Interviewer: Which surface does this minibinder cover? The target is a bacterial DUF1330 domain-containing protein: MSVLVLVQGNPKPDKAEILQQYQQVARAVIGKHGGQPVARGSGIGSLHGAHKWQVGIVIRFPDEASVRAWYADPDYQKVLPLRDQAYGEGELEITMFQE

The starting binder is: GESKEELISAIRDAYRQLEELLEEAEENGVELSEGEEFFIYDMMDELRDILENPKYLDSEENREVFQLLVDVIRDFIAKRRAAQ

This is the structural model for those sequences.
């Protein structure tokens, strides 16, 4: 059964090039493991809760094993330092939901 | 990392191999999944874009990123060919 991965983040505005570098590799590894982006949007506010997310991305994977394979992939792991530079602590959440 | 010229050569080779996977699947009646087909076309678009704008590879940081991209594509190709 497919799994939805929700990516919610507040990327640092002065780190756009680093974010792009991270996303180019991340997108490829996600795709290698069968992830397909199904929605993307810019934040327009919060109806409830503490966070005002600026970016939302929804990615569909074939199953949970595929999500975990993406996240553990050494090529994805190599670009985590770029991700950490692009996002501050607590400014990125990546969560899984059974569809 | 690799020189700009070496990386451009690797990118062209990766593009050609992705094309070959599509051609071989068609010729041999091997079905690619929807996800595999999406990945192949998506990566071919990415590689074409950089070949059309190679100035991005003047930066060492961008060359390192694109080498990783090529490595991911090569791994996909190798695994796909082993499964055929």
């Amino acid at each position: 059964m497919s799994v939805l991965v929700l990516v919610q983040g507040n990327p640092k505005p002065d780190k756009a090039e680093i974010l792009q570098q991270y996303q180019q590799v991340a997108r490829a590894v996600i795709g290698k493991h069968g992830g397909q982006p199904v929605a993307r949007g810019s934040g327009i506010g919060s109806l409830h809760g503490a966070h005002k997310w600026q970016v939302g991305i929804v990615i569909r994977f074939p199953d949970e094993a595929s999500v975990r394979a993406w996240y553990a992939d050494p090529d994805y792991q190599k670009v985590l330092p770029l991700r950490d530079q692009a996002y501050g602590e607590g400014e990125l959440e990546i969560t899984m939901f059974q569809e | 990392g690799e020189s700009k010229e070496e990386l451009i050569s690797a990118i062209r080779d990766a593009y050609r191999q992705l094309e070959e996977l599509l051609e071989e699947a068609e010729e041999n009646g091997v079905e690619l999944s929807e996800g595999e087909e999406f990945f192949i076309y998506d990566m071919m678009d990415e590689l074409r874009d950089i070949l059309e704008n190679p100035k991005y590879l003047d930066s060492e940081e961008n060359r390192e990123v694109f080498q990783l991209l090529v490595d991911v594509i090569r791994d996909f190709i190798a695994k796909r060919r082993a499964a055929q």

Designer: Mostly one face of a target helix, from Gln21 to Lys32, plus nearby Pro37 and Asp75. The binder's second and fourth helices lie against it. All structures and outcomes here are computed, and none is measured.

Interviewer: Each variant is compared with the baseline, the best design so far. What is your verdict on L68R/F76L: help, hindrance or neither?

Designer: A large predicted hindrance. In the baseline, binder Leu68 rests on target Val25, and binder Phe76 on target Lys32. The variant has no reliable docked structure. A charge against valine or a smaller cover for the lysine could be responsible.

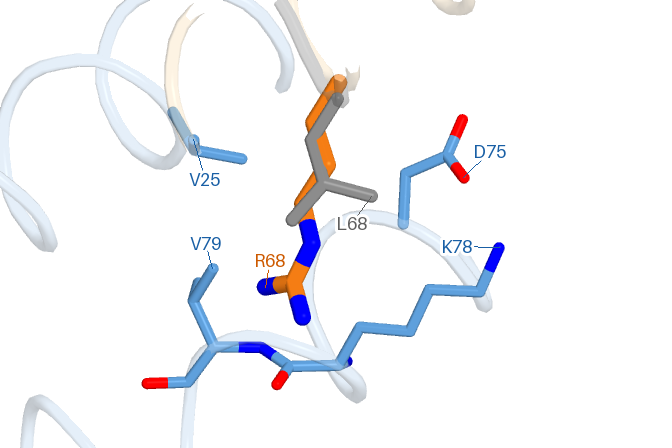
L68R overlaid on the baseline pose near target Val25, Asp75, Lys78 and Val79, with the old side chain gray, the new one orange and target residues blue. Only one of the repeated predictions is pictured each time, with dashes for its possible hydrogen bonds; the description keeps to bonds found in a majority of the models.

Interviewer: How does E2Y alter the interaction?

Designer: It is predicted to stay about the same. Binder position 2 lies in a loop, where neither glutamate nor tyrosine makes steady target contact.

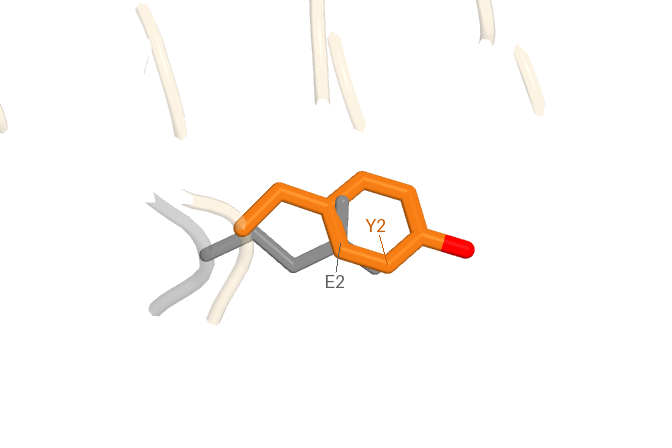
E2Y, with no target residue close enough to draw.

Interviewer: Say we put in F38L. Gain, loss or no real change?

Designer: No real change in predicted binding. Binder Phe38, in the second helix, lies against target Pro37, while leucine only grazes target Gln36. That ring contact appears dispensable.

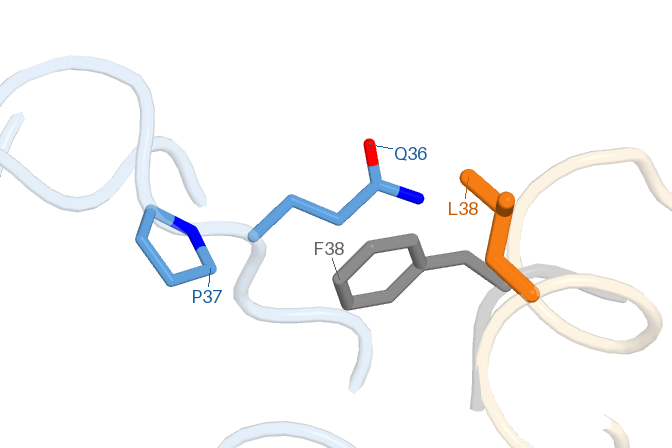
F38L beside target Gln36 and Pro37.

Interviewer: Is Q17E an improvement or a regression?

Designer: Neither; it is predicted to perform on par. Position 17, in the binder's first helix, has no lasting target contact either way. Binder Phe38 adds a contact with target Gln36, to no evident benefit.

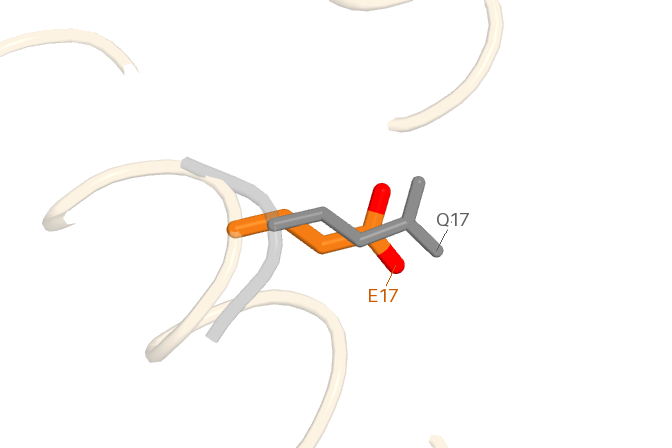
Q17E, with no target residue in drawing range.

Interviewer: Does M43S help or hinder?

Designer: It hinders greatly, in the prediction. Binder Met43 covers target Ala28, and serine loses that contact. Binder Phe39 and Phe76 also leave target Lys32, though binder Glu46 settles against target Gln24. Alanine is so small that its partner probably needs a long nonpolar reach.

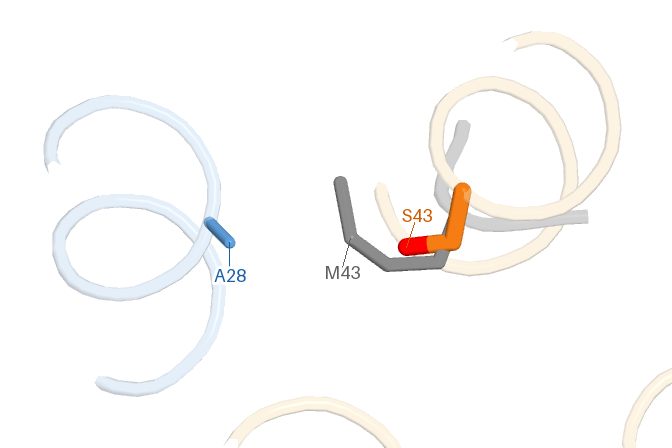
M43S opposite target Ala28.

Interviewer: What does M43W do to the interaction?

Designer: It is predicted to diminish it sharply. The methionine contact with target Ala28 gives way to an uncertain pose. With serine failing too, I infer that fit matters: flexible methionine fills a space that serine cannot reach across and rigid tryptophan crowds.

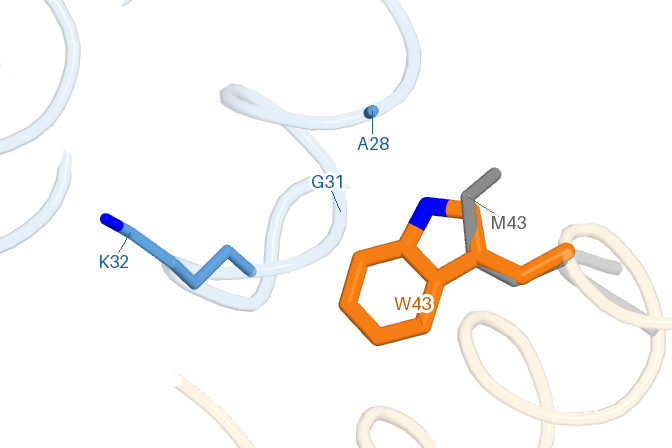
M43W overlaid on the baseline pose near target Ala28, Gly31 and Lys32.

Interviewer: Suppose we make F66Y/V72Q. Gain or loss?

Designer: A large predicted loss. Binder Phe66 lies against target Gln24, and binder Val72 nestles among target Ala28, Val29, Lys32 and Asp75. The variant finds no convincing placement. A longer, polar glutamine plausibly misfits that niche, but the tyrosine's added hydroxyl could also contribute.

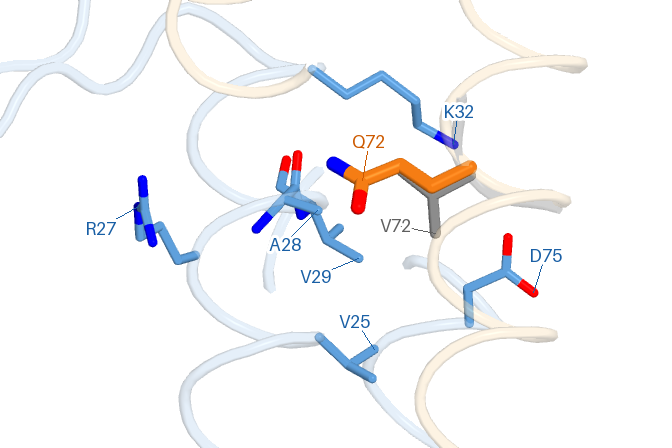
V72Q overlaid on the baseline pose near target Ala28, Val29, Lys32 and Asp75.

Interviewer: Does E61G/Q67K improve on the baseline or fall behind?

Designer: It is a predicted improvement, and becomes the baseline. Both positions are in the binder's fourth helix: 61 skims target Gln21 before and after, and 67 makes no steady contact. The changes are indirect. Binder Val65 gains target Gln24 and Val25, and binder Leu69 gains Val25, while binder Phe66 leaves Gln24. The helix may seat better, though neither replacement can be credited alone.

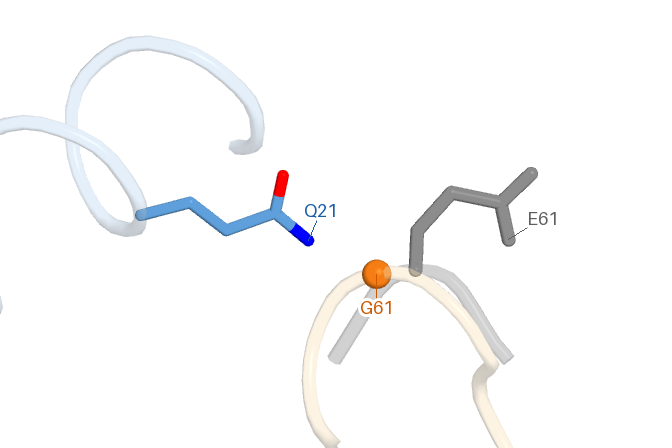
E61G near target Gln21.

Interviewer: Your verdict on G35P?

Designer: A predicted help, so it is carried forward. Binder Gly35 hardly reaches target Gln36, whereas proline presses against both Gln36 and target Gly34. Binder Asp71 also no longer sits near the like-charged target Asp75. Proline adds nonpolar surface and may steady the beginning of the second helix.

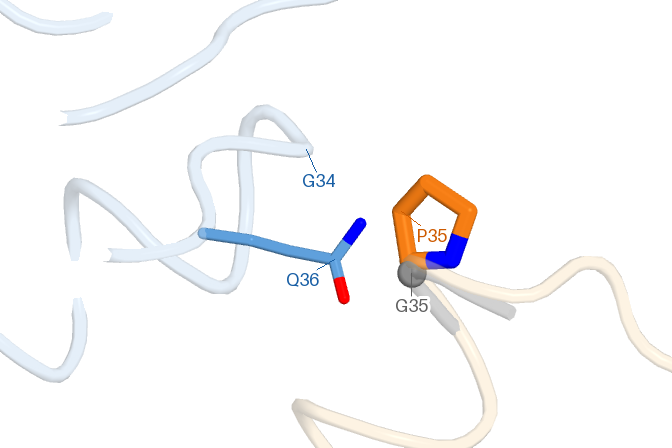
G35P beside target Gly34 and Gln36.

Interviewer: How does S3T/R80V affect the interaction?

Designer: It leaves predicted binding about the same. Neither binder position, 3 in a loop or 80 in the fourth helix, holds the target before or after. Elsewhere, binder Val65 loses target Val25, and one like-charge pairing replaces another: binder Lys79 leaves target Lys32 as the two chains' Asp75 residues approach.

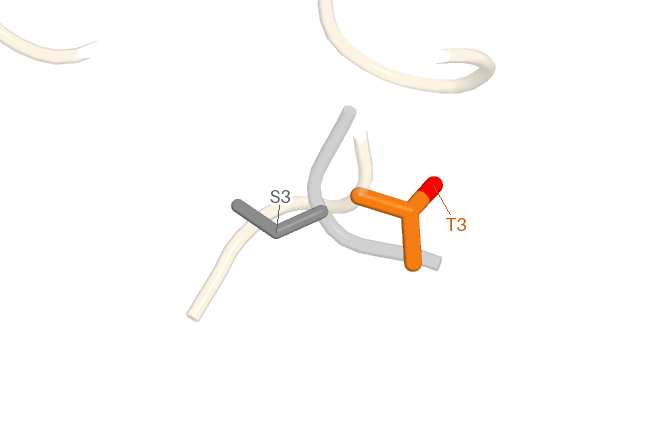
S3T, with no target residue near enough to show.

Interviewer: Say we introduce D42E/L69G. Gain, loss or no change?

Designer: A heavy predicted loss. Binder Asp42 forms a salt bridge with target Arg27, and binder Leu69 covers target Gln24 and Val25. The variant's pose is too uncertain to read. Glycine removes a nonpolar side chain and tends to loosen helices, but the longer acid might also misplace the bridge.

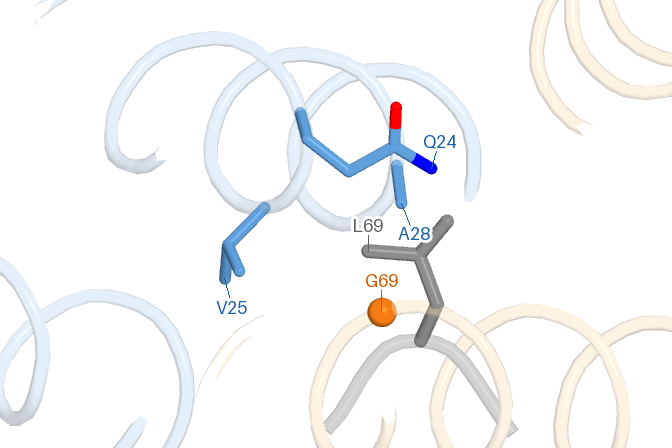
L69G opposite target Gln24, Val25 and Ala28.

Interviewer: Is F39L an improvement or a regression?

Designer: A large predicted regression. Binder Phe39 spans target Ala28, Gly31 and Lys32; leucine keeps only Gly31. Binder Pro35 loses target Gly34, and binder Phe38 loses target Gln36 and Pro37, although binder Leu68 picks up target Asp75 and Lys78. A broad ring probably suits the flat patch around the glycine and anchors its neighbors.

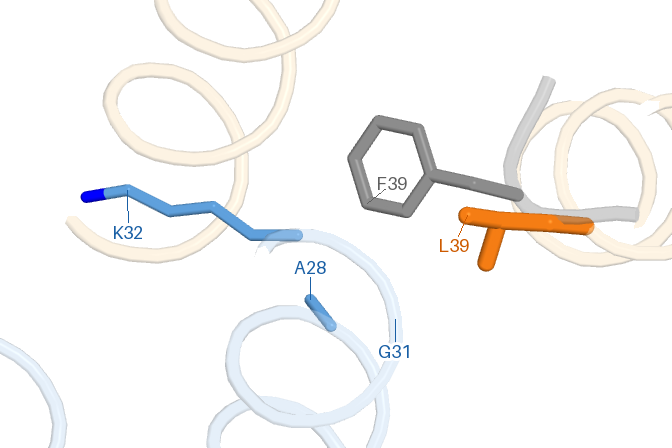
F39L against target Ala28, Gly31 and Lys32.

Interviewer: Is L69I a help, a hindrance or neither?

Designer: A predicted help, and the new baseline. Binder Ile69 keeps leucine's contacts with target Gln24 and Val25 and adds Ala28, while binder Phe66 returns to Gln24. Isoleucine is the same size but branches nearer the backbone, which seems to fit this surface better.

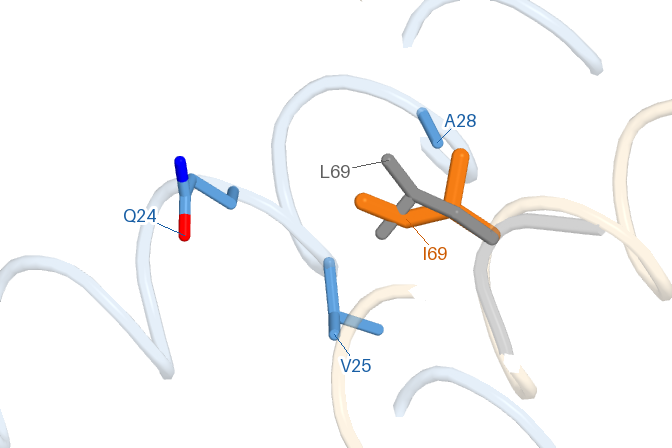
L69I against target Gln24, Val25 and Ala28.

Interviewer: How does A25M change the interaction?

Designer: Hardly at all, by prediction. Binder position 25, in the first helix, stays clear of the target with either residue. Binder Ile69 loses target Val25 without an evident cost.

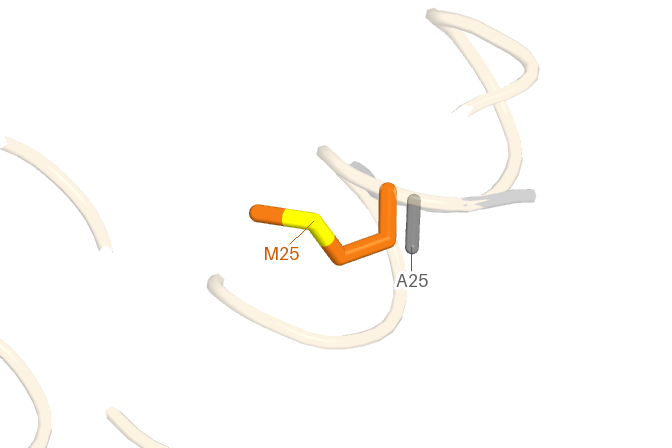
A25M, with no target residue close enough to show.

Interviewer: Suppose we make E46D/G61Y. Gain or loss?

Designer: A predicted loss. Binder Glu46 both lies along target Arg27 and forms a salt bridge with it; the shorter aspartate keeps only the bridge. Binder Tyr61, like glycine, just brushes target Gln21. Binder Phe66 loses target Gln24, while binder Pro35 gains target Gln36. Reduced packing may explain it, but either replacement could be responsible.

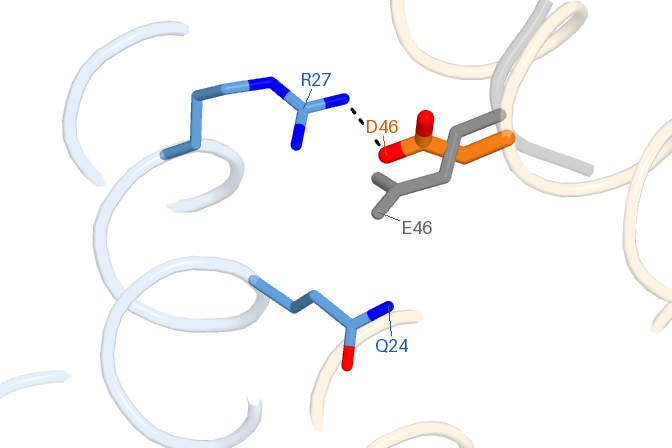
E46D near target Gln24 and Arg27.

Interviewer: Is E34Q better or worse than the baseline?

Designer: Neither; it is predicted to be on par. Binder Glu34, in the second helix, scarcely meets target Gln36, while glutamine makes a hydrogen bond to it. At the interface's edge, that bond may merely substitute for one with water.

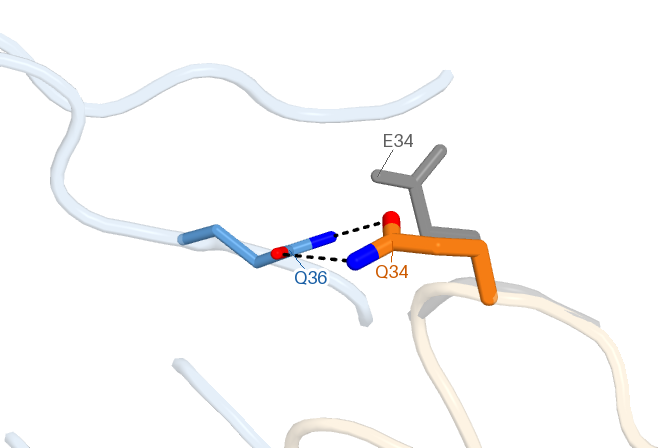
E34Q beside target Gln36.

Interviewer: And E34Q/E46Q: help or hindrance?

Designer: Neither, in the prediction. Binder Gln34 again bonds to target Gln36. Binder Gln46 gives up the salt bridge with target Arg27 but still lies along it. Since E34Q alone changes little, the charge at 46 appears dispensable. Together with the aspartate variant, this hints that length matters more there.

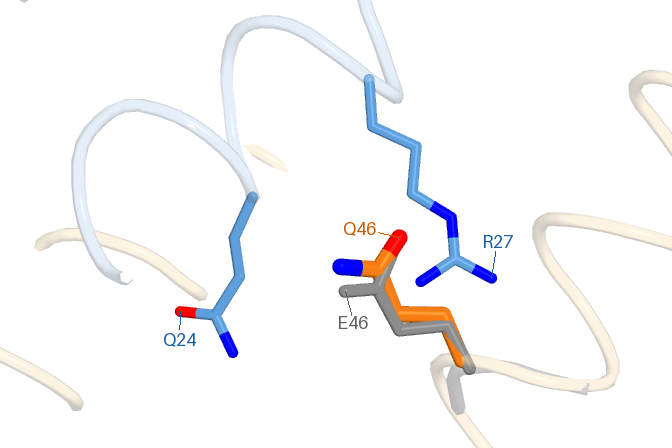
E46Q near target Gln24 and Arg27.

Interviewer: Which design is best overall?

Designer: The one carrying G35P/E61G/Q67K/L69I, with a confidently modelled interface and far better predicted binding than the start. Its sequence is: GESKEELISAIRDAYRQLEELLEEAEENGVELSEPEEFFIYDMMDELRDILENPKYLDSEGNREVFKLIVDVIRDFIAKRRAAQ

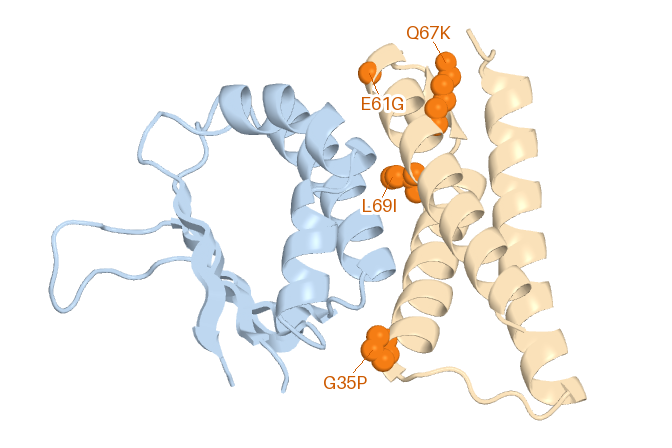
The final complex, with the target pale blue, the binder pale orange and side chains that differ from the start as orange spheres.

Interviewer: What does this target want from a binder?

Designer: The predictions favor closely fitted nonpolar side chains around target Ala28. On the binder, that means an aromatic ring at 39, flexible methionine at 43 and isoleucine at 69, with proline at 35 against target Gly34. Binder Val65, Phe66, Leu68, Val72 and Phe76 extend the cover from target Gln21 to Lys32, though none is tested alone. Glycine at 61 and lysine at 67 are favored as a pair.

Polar contacts border that core. Binder Asp42 and a long side chain at 46 meet target Arg27, and binder Asp75 pairs with target Lys32. Binder Tyr56 hydrogen-bonds to target Gln20 and Gln24, and binder Asn62 to target Gln21.

The predictions disfavor leucine at 39, a much smaller or bulkier residue at 43, and the paired replacements that put charge at 68, a polar side chain at 72 or glycine at 69. The replacements tried at 34 and 38, and in the binder's first helix and the loop before it, make little predicted difference.